Engineer: A loop tryptophan stands out in this site on a NUDIX domain-containing protein from Bacillota. The target sequence is: MGDILFQTDEAVFSYRVAGICIHHGKVLLQKPANDNGFAFPGGHAAFGETNAATLIREFKEEINANIAVGALKWVGEIFFPWGNRPCHQICLYMRYELWIGIRPGTADS

The starting nanobody, numbered sequentially like the target rather than by an antibody scheme, is: QVQLQESGGGLVQAGGSLRLTCALSERNLSNYAVGWFRQPPGKEREFVASLQWSDGVTHYTDSVKGRFTISRDNAENTLYLQMNSLKTEDTAVYYCAAKELVDGDSDEGPTYWGQGTQVTVSS

The two are predicted to dock like this:
Amino acid sequence: MGDILFQTDEAVFSYRVAGICIHHGKVLLQKPANDNGFAFPGGHAAFGETNAATLIREFKEEINANIAVGALKWVGEIFFPWGNRPCHQICLYMRYELWIGIRPGTADS
Amino acid sequence: QVQLQESGGGLVQAGGSLRLTCALSERNLSNYAVGWFRQPPGKEREFVASLQWSDGVTHYTDSVKGRFTISRDNAENTLYLQMNSLKTEDTAVYYCAAKELVDGDSDEGPTYWGQGTQVTVSS
Repeated sequence: MGDILFQTDEAVFSYRVAGICIHHGKVLLQKPANDNGFAFPGGHAAFGETNAATLIREFKEEINANIAVGALKWVGEIFFPWGNRPCHQICLYMRYELWIGIRPGTADS
Repeated sequence: QVQLQESGGGLVQAGGSLRLTCALSERNLSNYAVGWFRQPPGKEREFVASLQWSDGVTHYTDSVKGRFTISRDNAENTLYLQMNSLKTEDTAVYYCAAKELVDGDSDEGPTYWGQGTQVTVSS
């Protein structure tokens, strides 16, 4: 099943899920390899995939981590240009817990 | 503190079935995710399946989808793993696990593990 990402001539709709982990009063962020900023780990939900399943898959793919998914904390409504079209993104931010402690990730890729 | 006890492992031929059982000591599991991991010979422990106790939502690693079913008995505080169409690569020590789902700014708590039960799938 493909990503819940619709591109038309006029606009783009994007549905993403991201994880929040709180450690010593701080949130953990990911630095994507193709970006100088930090972000919450996550990705696009796929058709037929729950938010929790999306997050579990993305964490396994991105940092080889196994997580349990907790409460929905935030819903983001994000608007930005996607080339010459507006993008309307809905992002769900969910608390996660590690089944086994985080392995140090590789710095790039 | 959660105590976990697995049972139901054994020797089975490829294509066969086994049902693993995990008894959990915690009376109120509503804030827990529970699940099964396995450790194949010479490999790291790997995720198999999980279930969120409160609403029964399940997740499976790709290699077991359609063959394994995680389930629970809420009245008995028991977790199951029904394993069908077993393959030799399913040979491993299987562990039951429980993880409390923490909210707020608290650090994540520990994962509680059972002792493991051996599953051996022969060709």

Analyst: That tryptophan is the target's Trp99, which meets the binder's Ala33, Phe37, Ala97, Lys99 and Thr111. All structures and binding effects here are computed, not measured. Each step substitutes binder residues in the parent sequence, the best design so far.

Engineer: With Thr111 to Tyr in CDR3, is binding tightened or loosened?

Analyst: Loosened, by the look of the prediction. Thr111 packs against the target's Trp99 and hydrogen-bonds to its backbone. The variant has no reliable pose, perhaps because the ring is too bulky there.

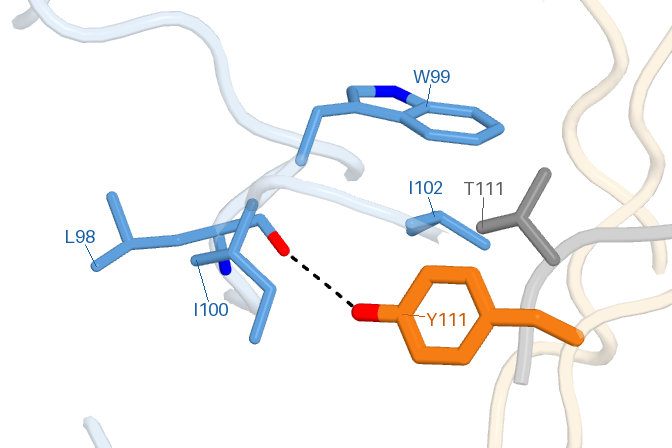
Thr111 to Tyr near target Trp99 and Ile100, with the old side chain gray, the new one orange and target residues blue. Dashes in these pictures mark polar contacts in a single prediction; the text counts only contacts that most of the models share.

Engineer: What happens to binding with Lys99 to Leu, Leu101 to Met and Asp103 to Leu in CDR3?

Analyst: It likely goes down. Leu99 still packs on the target's Glu97 and Trp99 but cannot make lysine's hydrogen bond to the Leu98 backbone. Met101 adds contact with target Glu97, while Leu103 forfeits the salt bridge to Lys73. The lost polar bonds may explain it, though no substitution is isolated.

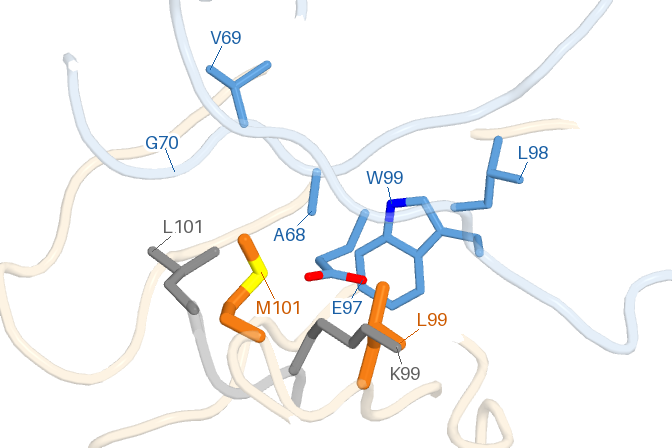
Lys99 to Leu and Leu101 to Met near target Ala68, Glu97 and Trp99.

Engineer: Should Val102 to His, Asp105 to Met and Asp107 to His keep, gain or lose binding?

Analyst: They are predicted to lose a great deal. In the parent's CDR3, Val102's backbone bonds to the target's Arg95 and Glu97, Asp105 grazes Ile22, and Asp107 hydrogen-bonds to His24. No dependable pose emerges to show which substitution is responsible.

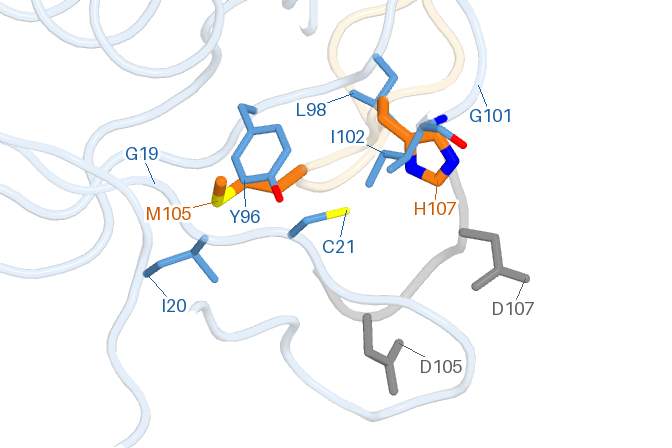
Asp105 to Met and Asp107 to His near target Cys21 and Tyr96, with the variant laid onto the parent's pose.

Engineer: Tell me plainly whether Gly109 to Lys helps or harms binding.

Analyst: It helps in the prediction and joins the parent sequence. Neither residue touches the target steadily, although the binder's Ser106 gains a hydrogen bond to target Glu97. Lysine may act indirectly, restraining this acidic CDR3 or offsetting its charge.

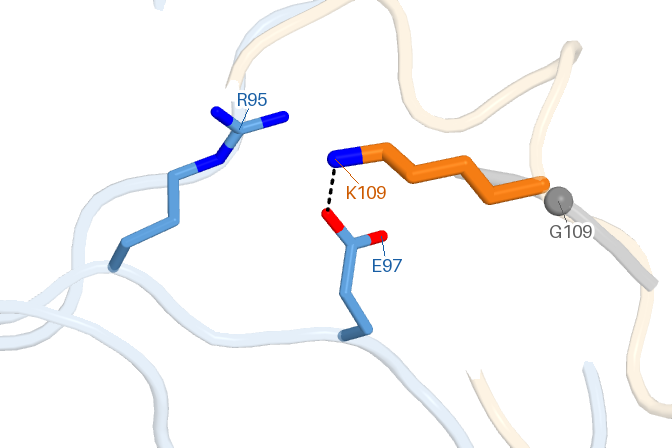
Gly109 to Lys near target Arg95 and Glu97.

Engineer: Does Asp105 to Asn tighten or loosen binding?

Analyst: Seemingly neither, as modelled, so the parent stands. Asp105 now packs on the target's His23 and bonds to the His24 backbone, whereas Asn only brushes Ile22 and Arg95. That charge appears dispensable at this stage.

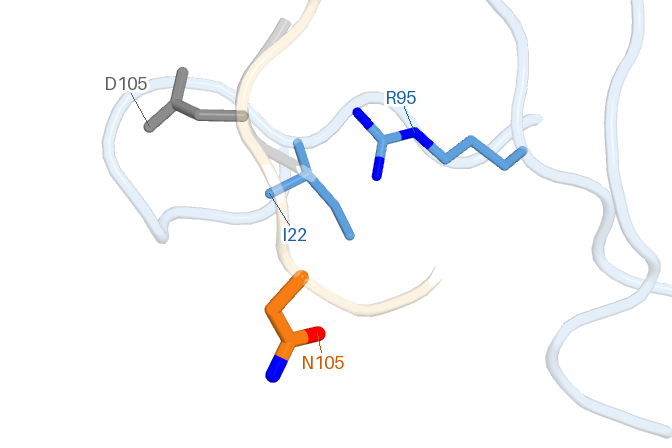
Asp105 to Asn near target Ile22 and Arg95, with the old binder laid onto the new pose.

Engineer: What happens to binding with Ala98 to Leu in CDR3?

Analyst: It likely stays put, and Ala stays. Both residues hardly reach the target's Trp99. Elsewhere, the binder's Val102 gains contact with target Arg95 while Asp103 loses its Lys73 salt bridge, possibly an even trade.

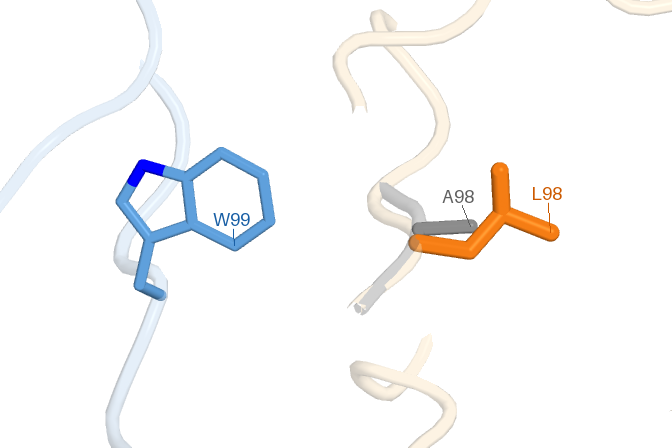
Ala98 to Leu near target Trp99.

Engineer: Is binding kept, gained or lost with Ala33 to Tyr, Ala98 to Val and Thr111 to Ile?

Analyst: Lost, heavily, in the prediction. All three positions lie near the target's Trp99, with CDR1's Ala33 packed against it and Thr111 bonded to its backbone. Enlarging them together may crowd the tryptophan, but the pose is too uncertain to tell.

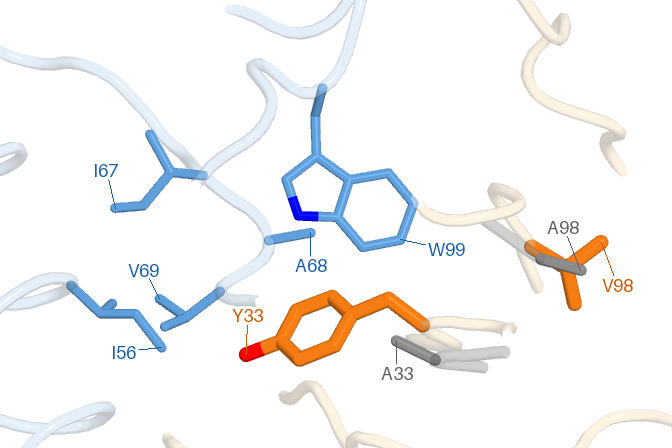
Ala33 to Tyr and Ala98 to Val near target Ala68, Val69 and Trp99.

Engineer: Does Val34 to Pro in CDR1 help or harm?

Analyst: It is predicted to harm. Either residue only skims the target's Trp99, but contacts shift elsewhere, with the binder's His59 leaving target Ala53 and Ser106 losing a backbone bond to Ile22. Proline lacks a backbone NH and may distort the support for the loops.

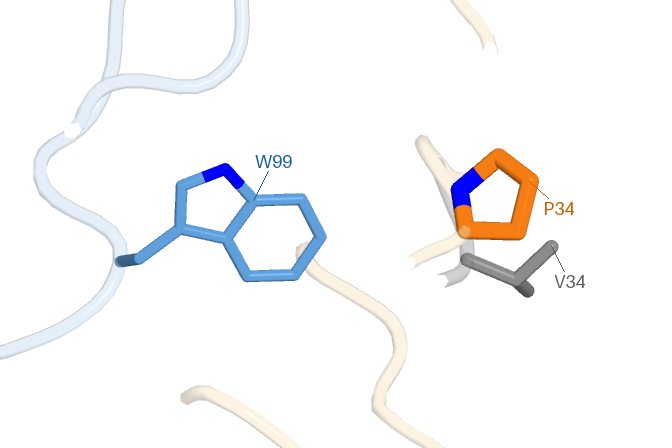
Val34 to Pro near target Trp99.

Engineer: With Gly104 to Glu in CDR3, is binding tighter or looser?

Analyst: Neither, judging by the prediction, so Gly remains. Its backbone hydrogen-bonds to the target's Arg95, while Glu scarcely meets that arginine. Opposite charges nearby do not guarantee a salt bridge.

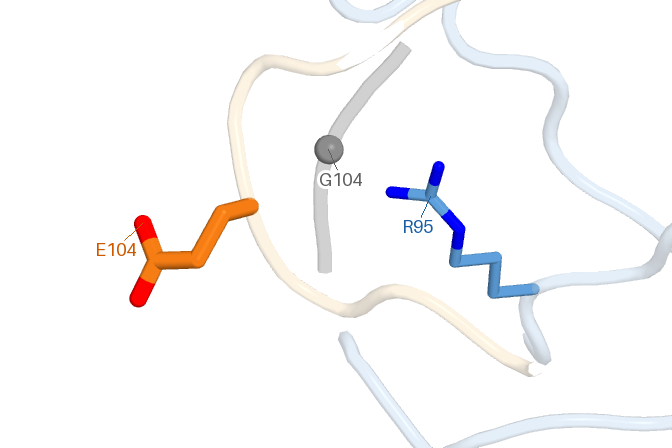
Gly104 to Glu near target Arg95.

Engineer: Where does binding go with Ser50 to Gly in CDR2, Asp103 to Ser and Asp107 to Tyr?

Analyst: Likely down. Gly50 loses a faint contact with the target's Trp99, Ser103 gives up the Lys73 salt bridge, and Tyr107 holds His24 but releases His23. The pose also shifts, so the cause is hard to assign.

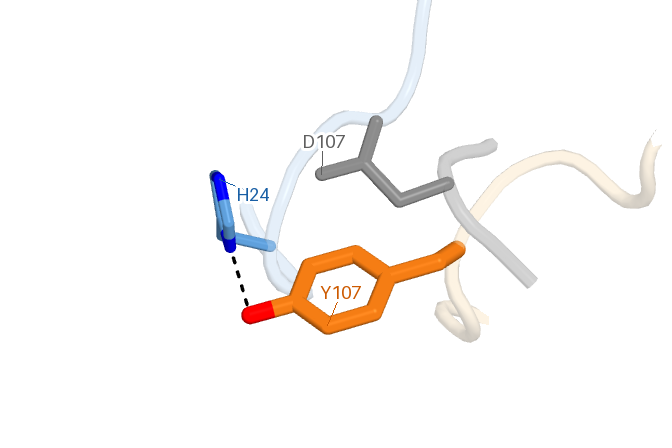
Asp107 to Tyr near target His24, with the old binder laid onto the new pose.

Engineer: Do you expect Ser54 to Ala in CDR2, Val102 to Pro and Thr111 to Leu to keep, gain or lose binding?

Analyst: They are likely to gain binding, and all three enter the parent sequence. Position 54 makes no steady contact either way. Val102 had only slight contact in this parent, but Pro packs on the target's Gly70, Arg95, Tyr96 and Glu97 and forms a backbone bond with Ala71. Leu111 trades the hydrogen bond to target Trp99 for packing. The pose shifts, bringing the binder's Gln52 against target Ile56 and Val69. Proline may shape CDR3 to fit these strands, but the credit belongs to the set.

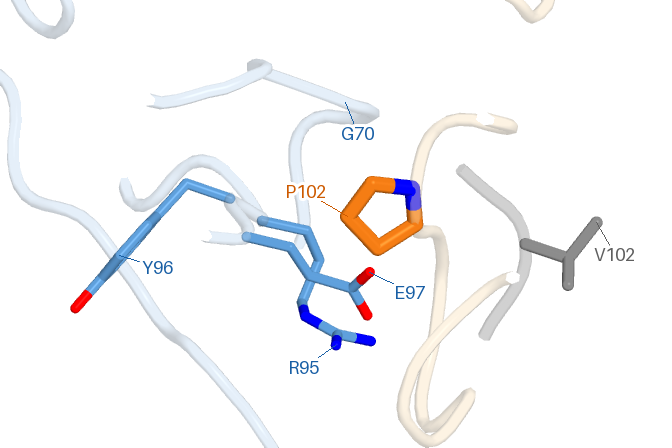
Val102 to Pro near target Gly70, Arg95, Tyr96 and Glu97.

Engineer: Plainly, does Leu101 to Ile help or harm?

Analyst: It harms predicted binding greatly. Ile keeps leucine's contacts with the target's Ala68, Val69 and Gly70, and adds Arg95 and Glu97. However, the binder's Pro102 loses its backbone bond to target Ala71, and Lys99 loses a salt bridge to Glu97. Branching next to the backbone may push the loop out of position.

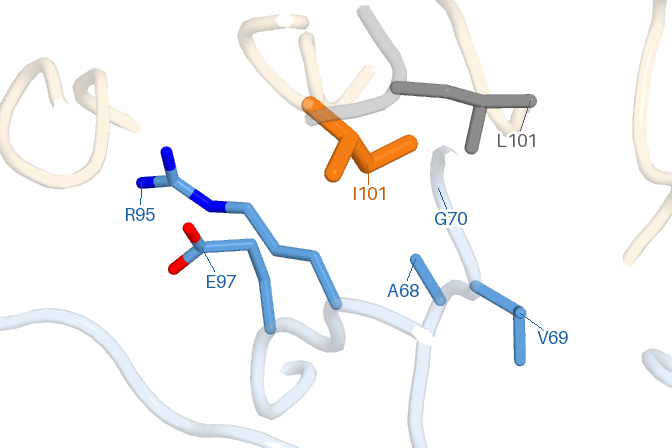
Leu101 to Ile near target Ala68, Val69, Gly70, Arg95 and Glu97.

Engineer: Do Gln52 to Tyr and Val57 to Gly in CDR2, with Glu108 to Tyr in CDR3, tighten or loosen binding?

Analyst: They loosen it, as modelled. Tyr52 keeps the hydrogen bond to the target's Val69 backbone but no longer packs on that residue. Gly57 loses target Ala53, and Tyr108 loses the hydrogen bond to His23. Any of these could contribute.

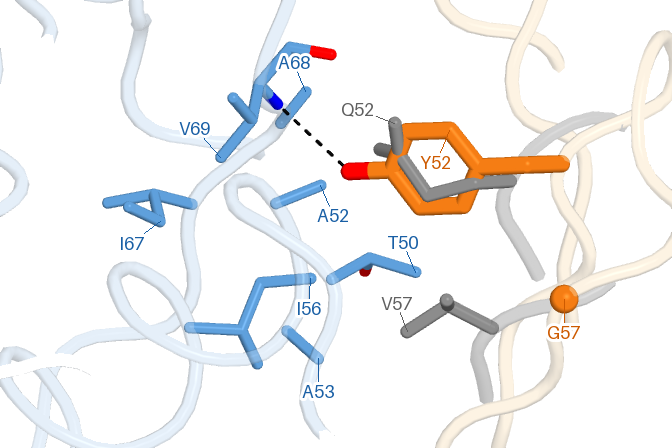
Gln52 to Tyr and Val57 to Gly near target Ala53, Ile56 and Val69.

Engineer: What happens to binding with Ala33 to Trp?

Analyst: It likely falls sharply, and no credible pose remains. Alanine's methyl group sits against the target's Trp99, apparently leaving no room for a much larger side chain.

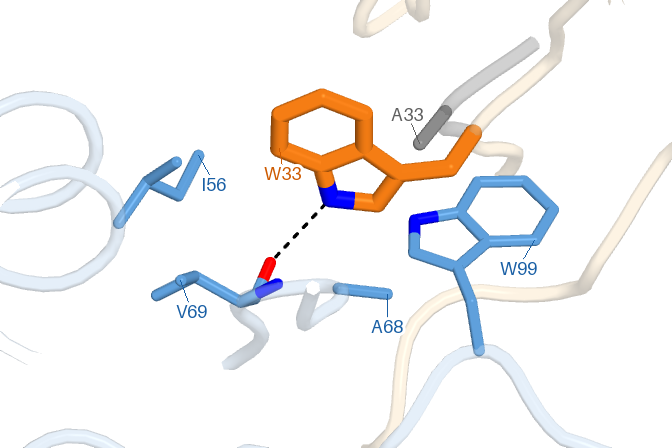
Ala33 to Trp near target Ile56, Ala68, Val69 and Trp99.

Engineer: Do Ala33 to Thr, Gln52 to Met and Asp103 to Asn keep, gain or lose binding?

Analyst: A large loss is expected, without a trustworthy pose. Thr enlarges the residue facing the target's Trp99, and Met cannot make glutamine's hydrogen bond to the Val69 backbone. Asp103 now binds target Arg95 through its backbone, which Asn could in principle retain. Their separate effects are unknown.

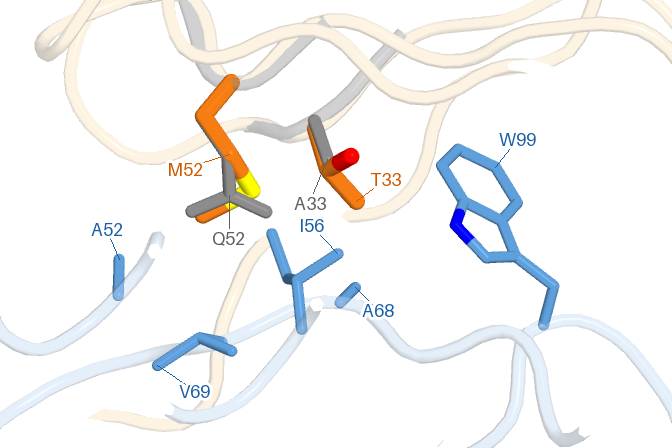
Gln52 to Met and Ala33 to Thr near target Ile56, Val69 and Trp99, with the variant laid onto the parent's pose.

Engineer: Does Val57 to Ile help or harm?

Analyst: Neither, really, in the prediction, so Val stays. Both pack on Ala53 in the target's helix, and the extra carbon seems to add little.

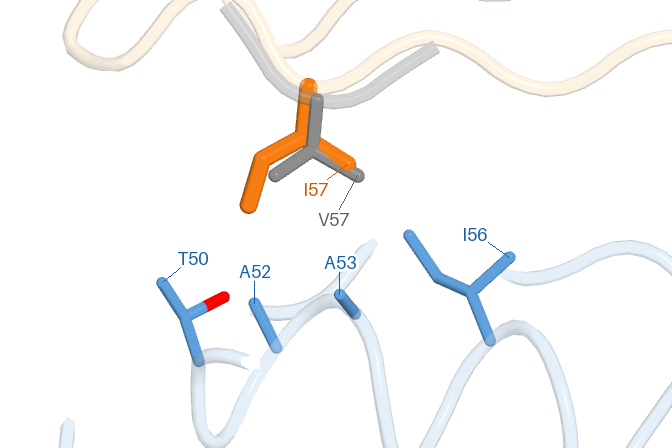
Val57 to Ile near target Thr50, Ala53 and Ile56.

Engineer: Which design is best overall?

Analyst: The one carrying Ser54 to Ala, Val102 to Pro, Gly109 to Lys and Thr111 to Leu. Its predicted binding is far better than the start's, with moderate confidence in the interface. Its sequence is: QVQLQESGGGLVQAGGSLRLTCALSERNLSNYAVGWFRQPPGKEREFVASLQWADGVTHYTDSVKGRFTISRDNAENTLYLQMNSLKTEDTAVYYCAAKELPDGDSDEKPLYWGQGTQVTVSS

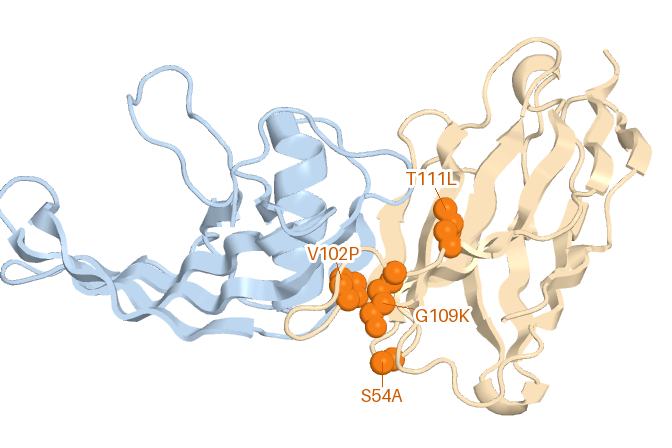
The final complex, with the target pale blue, the binder pale orange and side chains that differ from the start as orange spheres.

Engineer: What does this target want from a binder?

Analyst: The predictions favor enclosing the target's Trp99 and Ile100 with a small Ala33 and the hydrophobic Phe37, Phe47, Leu111 and Trp113. Along the target's strands, they favor Leu101 followed by Pro102, with Lys99 and Lys109 beside target Glu97.

The favored design also has polar CDR3 contacts, with Asp105 pairing with target Lys73, the backbone of positions 103, 104 and 106 holding Arg95, and Asp107 and Glu108 meeting His23. In CDR2, Gln52 bonds to the target's Val69 backbone, and Val or Ile at 57 covers Ala53.

The predictions argue against bulk at binder position 33, Tyr at 111, Pro at 34 and Ile at 101. Combinations that strip several polar contacts also fare poorly.